# Fitting a nanobody to a Pseudomonas phage tail assembly chaperone-like protein

The surface covered by the starting nanobody is mainly one face of a helix, where hydrophobic side chains lie beside acidic ones, along with neighbouring loops. It belongs to the target, a phage tail assembly chaperone-like domain-containing protein from Pseudomonas.

Target sequence: MPYVQRTESGRIFGQFANLQPGFAEEWIEEGSPELSPIDPDQLALAERVWRDGELVAVMWLRERHRDQLEIEAPTTLTGEQFKELLVYMQALRDWPQSPDFPASQHRPISPTWLAGQIE

Starting nanobody: QVQLQESGGGLVQAGGSLRLSCAASGSISSSDMLGWYRQAPGKQRELVAVIYRRVTNYADSVKGRFTISRDNAKNTVYLQMDSLRPEDTAVYYCNAQDFGDGYKSYWGQGTQVTVSS

Numbering runs sequentially along each chain, without an antibody scheme. All structures and binding effects here come from computation, not from experiment. Each round makes one substitution in the best design so far, and it is carried forward only where stated.

## 1. Q97->R

The binder's Q97, in CDR3, hydrogen-bonds to target R107. What does Q97->R do?

Predicted binding stays about the same. Arginine gives up the hydrogen bond and only grazes target L43 and S104, while binder N57 gains contact with target V49. The original bond appears dispensable.

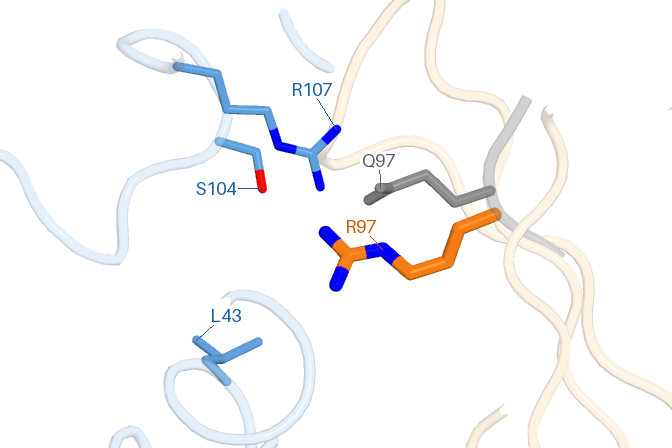
Q97->R near target L43, S104 and R107, with the old side chain gray, the new one orange and target residues blue. Here and below, any dashes link polar atoms that lie close in one sampled model; only those that persist from model to model count as bonds in the text.

## 2. Y52->D

In CDR2, Y52 lies against target W50, G53 and E54 and hydrogen-bonds to E54. How does Y52->D fare?

It is predicted to impair binding severely, and the variant cannot be placed reliably on the target. Aspartate probably both removes the ring's packing and brings a negative charge close to the acidic E54.

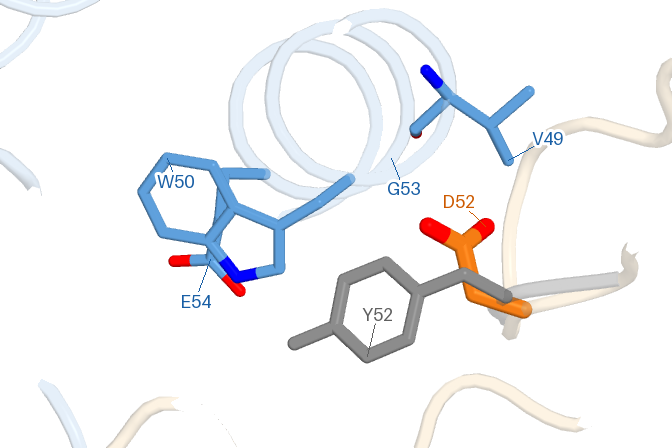
Y52->D laid onto the earlier pose, with target V49, W50, G53 and E54.

## 3. S31->R

S31 in CDR1 has no consistent contact with the target. Does S31->R make a difference?

The variant outperforms the starting design in silico, and R31 is kept. It only brushes target A115, too little to explain the gain, though longer-range attraction to nearby target E119 may contribute.

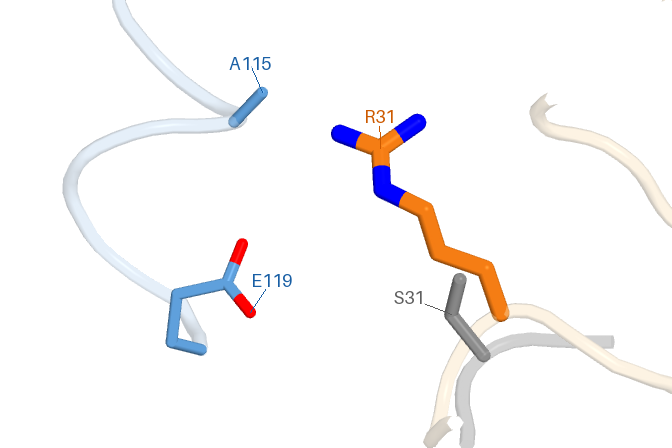
S31->R with target A115 and E119.

## 4. S30->E

Next door in CDR1, S30 lightly touches target E119. What follows from S30->E?

The modelled interaction is essentially unchanged. Glutamate finds no stable partner, so its charge may simply face solvent.

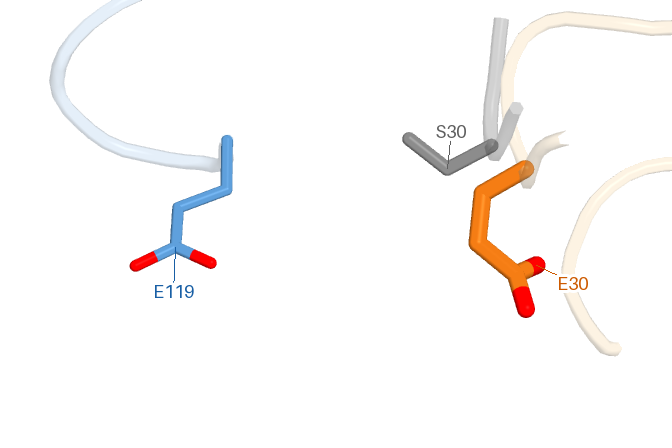
S30->E with target E119.

## 5. F99->L

The ring of CDR3's F99 rests against target W50 and R107. What is the effect of F99->L?

It is predicted to diminish binding. Leucine still meets W50, and its backbone hydrogen-bonds to R107. However, binder L47 loses its packing with target Q42 and L45, as does binder Y103 with target Q105. A smaller, nonaromatic side chain may seat the binder less well.

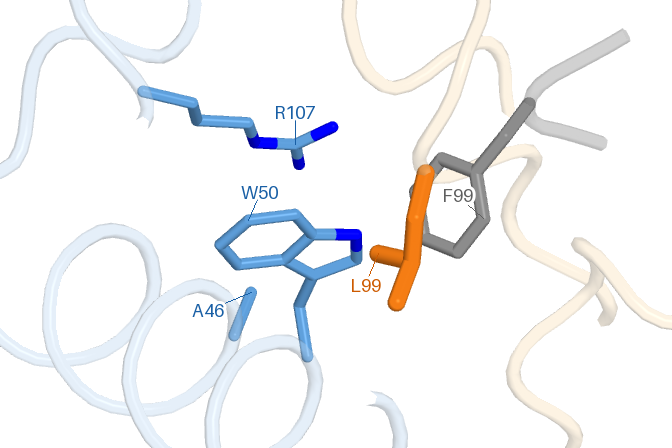
F99->L with target A46, W50 and R107, the earlier binder laid onto the new pose.

## 6. Y103->F

Y103 in CDR3 now sits against target S104 and Q105. What happens when Y103->F removes its hydroxyl?

The two designs are about level by the score. Phenylalanine keeps both contacts, suggesting that the hydroxyl adds little in this pose.

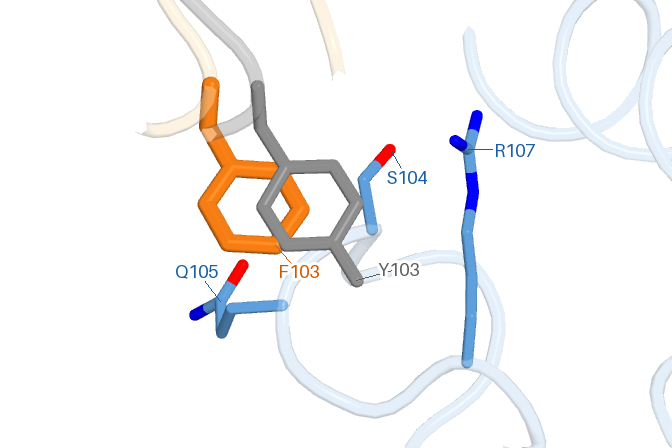
Y103->F with target S104, Q105 and R107.

## 7. N57->G

N57 in CDR2 leans on L45 of the target helix. How does N57->G, which removes the side chain, turn out?

The modelled interaction gets stronger, and G57 is carried forward. Glycine only skims target V49, but binder M33 gains contact with that valine. Removing bulk may let the neighbouring binder surface settle against the helix.

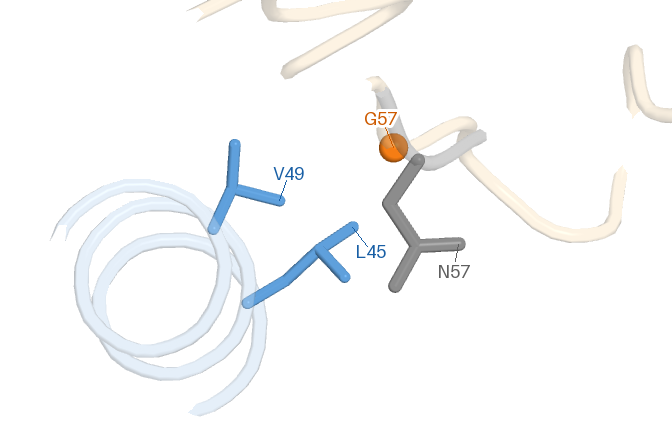
N57->G with target L45 and V49.

## 8. G57->K

The binder's new G57 makes only glancing contact with target V49. What does G57->K bring?

It underperforms in silico by a wide margin, even though lysine lies against V49 and binder W107 regains contact with target I38. A long, charged side chain probably suits this hydrophobic patch poorly. Added contacts need not be favorable ones.

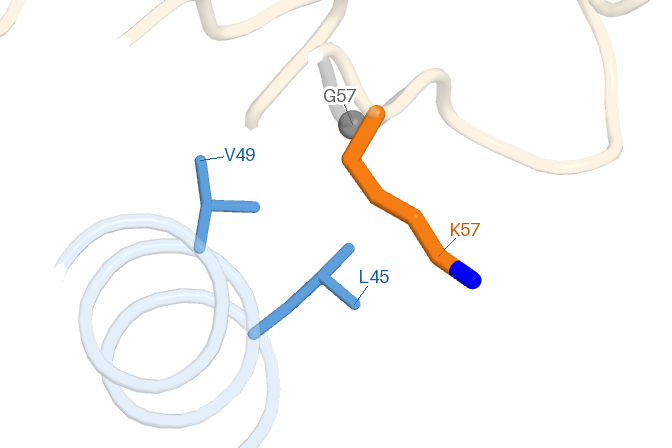
G57->K with target L45 and V49.

## 9. F99->Y

In the best design so far, binder F99 contacts target W50. What comes of adding a hydroxyl through F99->Y?

Predicted binding hardly moves. Tyrosine rests against target R107 and hydrogen-bonds to it but leaves W50, apparently an even trade.

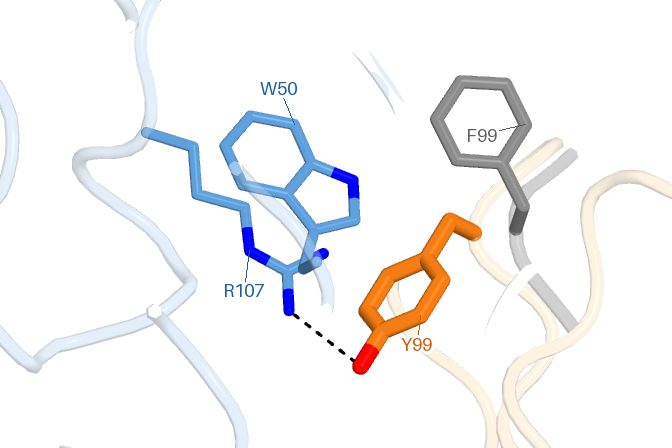
F99->Y with target W50 and R107, the earlier binder laid onto the new pose.

## 10. G100->T

G100 in CDR3 has no lasting target contact. How does the design respond to G100->T?

It performs about equally in silico. Threonine also stays clear of the target. Binder M33 loses contact with target V49, which suggests that this contact alone does not explain the gain in round 7.

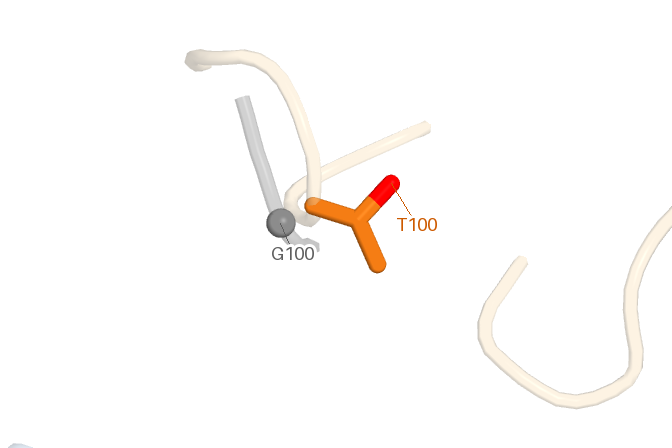
G100->T, with no target residue close enough to draw.

## 11. M33->W

M33 in CDR1 nestles against target A46, V49 and W50. What does the larger side chain of M33->W do here?

The substitution is predicted to impair binding. Tryptophan retains A46 and V49 but loses W50. Flexible methionine probably follows the helix surface better than a rigid double ring can.

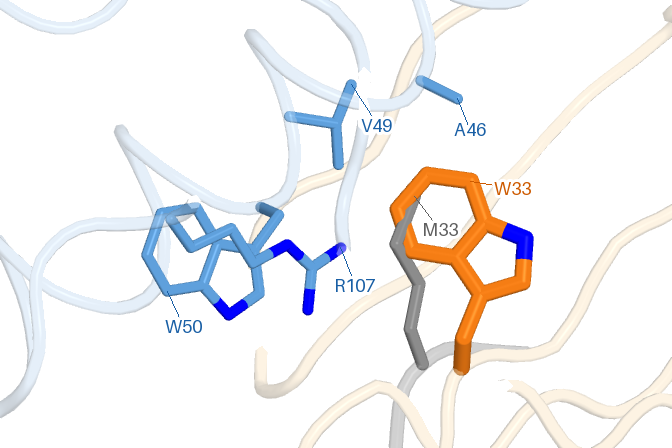
M33->W with target A46, V49, W50 and R107.

## 12. F99->W

Binder F99 still rests against target W50. How does F99->W compare?

It is predicted to boost binding, and W99 is kept. The pose shifts, with tryptophan lying against target S104, Q105 and R107. In the binder's framework, Q1 now hydrogen-bonds to target Q5 and touches F23, while Q44 hydrogen-bonds to the backbone of target P37. The broad ring seems to favor a different seating, so the gain may come partly from these distant contacts.

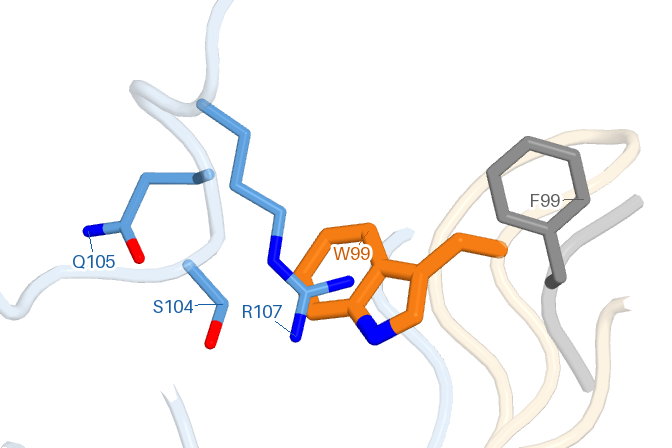
F99->W with target S104, Q105 and R107, the earlier binder laid onto the new pose.

## 13. S105->N

In the shifted pose, CDR3's S105 forms a backbone-to-backbone hydrogen bond with Q15 in a target strand. What does S105->N change?

By the score, very little. Asparagine keeps that bond and adds another to Q15, and binder Y103 gains contact with target Q15, F16 and A17. The cost of stripping water from the amide may offset these additions.

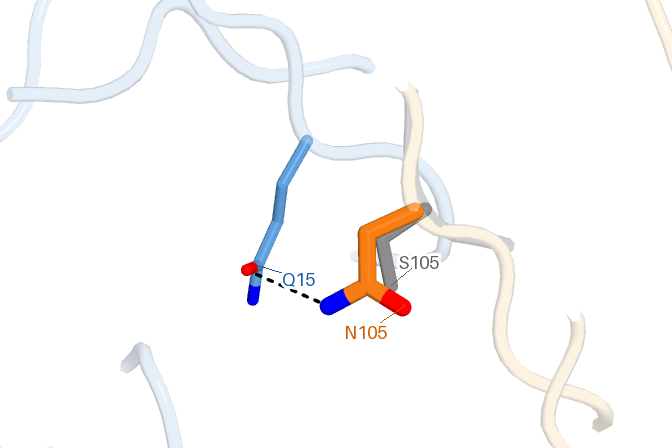
S105->N with target Q15.

## 14. K104->P

K104 in CDR3 lies along target F16. What is the result of K104->P?

The modelled interaction gets weaker. Proline makes no stable contact, the pose shifts, and the contacts gained by binder Q1 and Q44 in round 12 disappear. Proline lacks lysine's reach and restricts the backbone, which may draw CDR3 away from the target strand.

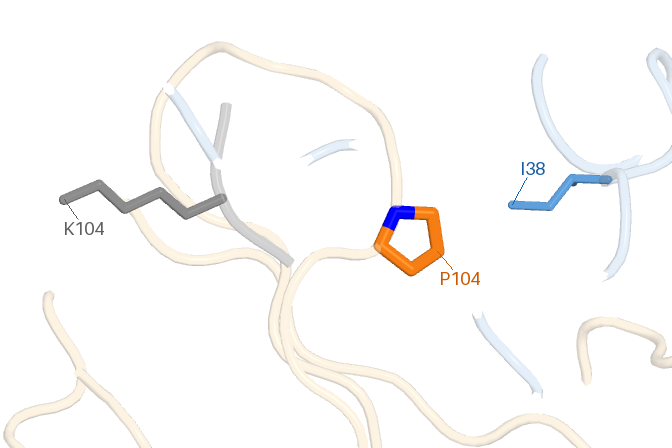
K104->P with target I38, the earlier binder laid onto the new pose.

## 15. T56->I

T56 in CDR2 just reaches target V49. How does the more hydrophobic T56->I fare?

It is inferior by the score. Isoleucine still only grazes V49, but the pose shifts: binder M33 loses V49, and binder Q1 loses target Q5 and F23. The local contacts do not explain this movement.

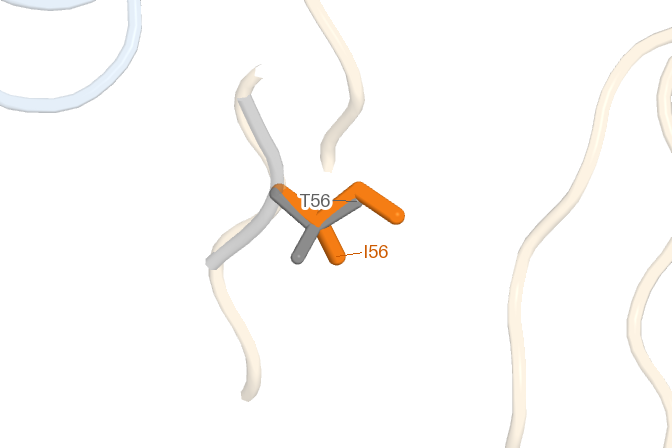
T56->I, with no target residue close enough to draw.

## 16. D101->S

D101 in CDR3 brushes target N18. What happens when D101->S removes its charge?

The modelled interaction holds steady. Serine touches N18 just as lightly, so the charge seems unimportant here.

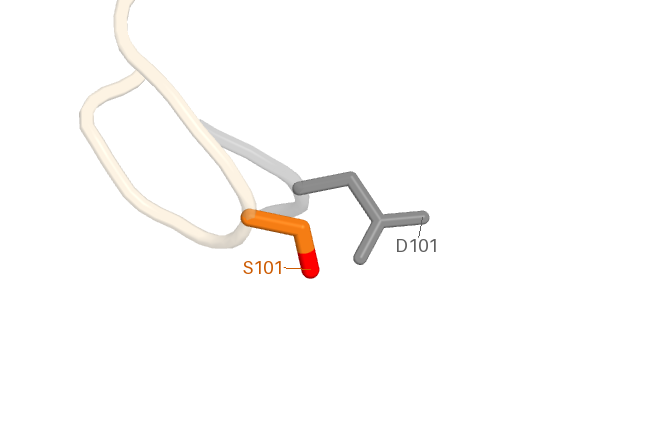
D101->S, with no target residue near enough to show.

## 17. Y103->S

Binder Y103 now contacts target M1 and shares a backbone-to-backbone hydrogen bond with target A17. Where does Y103->S lead?

The variant underperforms in silico. Serine holds neither contact, and the pose shifts. Binder R31 gains packing and a hydrogen bond with target A115, but binder Q1 loses target Q5 and F23, and binder R45 loses target I38. The ring probably helps hold the backbone where it can pair.

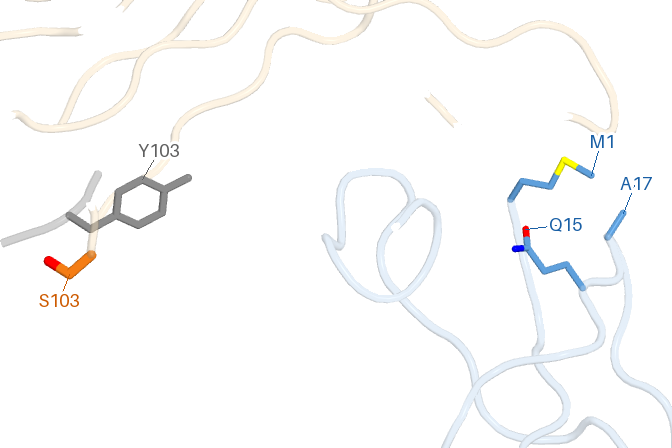
Y103->S with target M1, Q15 and A17.

## 18. A59->T

A59 in CDR2 makes slight contact with target Q42 and L45. What is the effect of A59->T?

Predicted binding is much the same. Threonine hydrogen-bonds to Q42, but that bond may merely replace one with water.

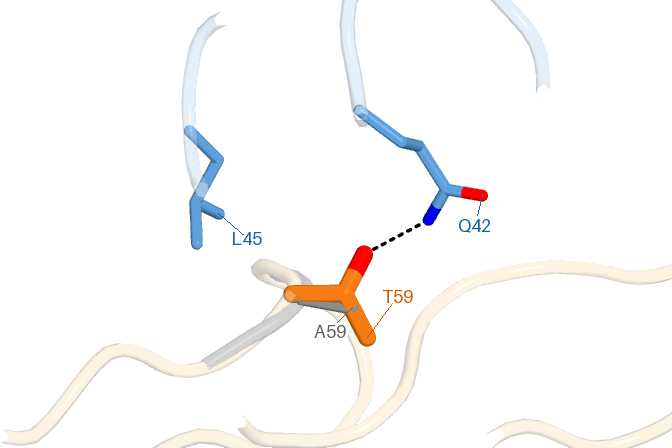
A59->T with target Q42 and L45.

## 19. S105->D

Binder S105 still pairs its backbone with that of target Q15. How does S105->D turn out?

It is predicted to diminish binding. The pairing vanishes, along with the contacts of binder Q1 with target Q5 and F23 and of binder Q44 with target P37. Since the similarly sized asparagine is tolerated, negative charge is the likely cause.

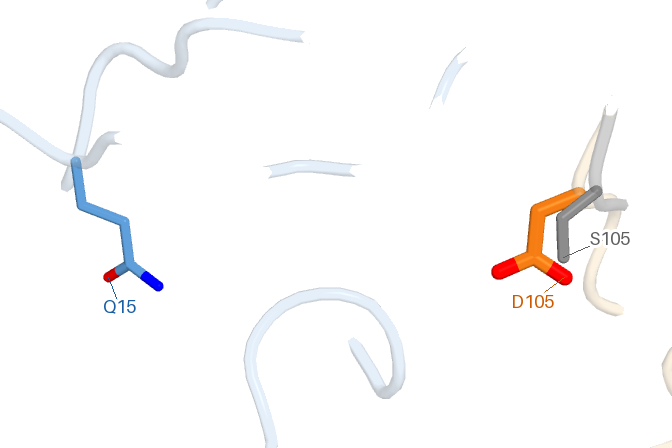
S105->D with target Q15.

## What this target wants from a binder

The best design overall combines S31->R, N57->G and F99->W. It is far superior to the start by the score, and its interface is predicted with confidence.

Final nanobody: QVQLQESGGGLVQAGGSLRLSCAASGSISSRDMLGWYRQAPGKQRELVAVIYRRVTGYADSVKGRFTISRDNAKNTVYLQMDSLRPEDTAVYYCNAQDWGDGYKSYWGQGTQVTVSS

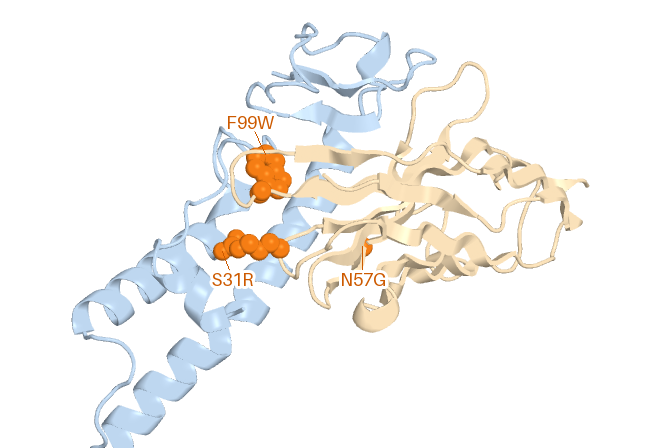
The final complex, with the target pale blue, the binder pale orange and the side chains that differ from the start as orange spheres.

Along the target helix, the predictions favor a close hydrophobic fit. Binder M33, L47, V50 and V55 together cover target L45, A46, V49 and W50, while binder Y52 and R53 meet target E54 with a hydrogen bond and a salt bridge. Among the residues tried, they favor flexible methionine at binder position 33, aromatic tyrosine at 52, tiny glycine at 57 and positively charged arginine at 31.

In CDR3, the predictions favor a large aromatic at 99, facing target S104, Q105 and R107. In that pose, binder Y103, S105 and framework W107 pair their backbones with target A17, Q15 and F13, and binder K104 and Y106 lie against target F16. A ring at binder position 103 and a neutral polar side chain at 105 appear to support this arrangement.

The substitutions to avoid, by these predictions, are above all aspartate at binder position 52 and lysine at 57, followed by tryptophan at 33, isoleucine at 56, leucine at 99, serine at 103, proline at 104 and aspartate at 105. Extra side-chain hydrogen bonds bring little predicted benefit, and how the whole binder sits on the target appears to matter more.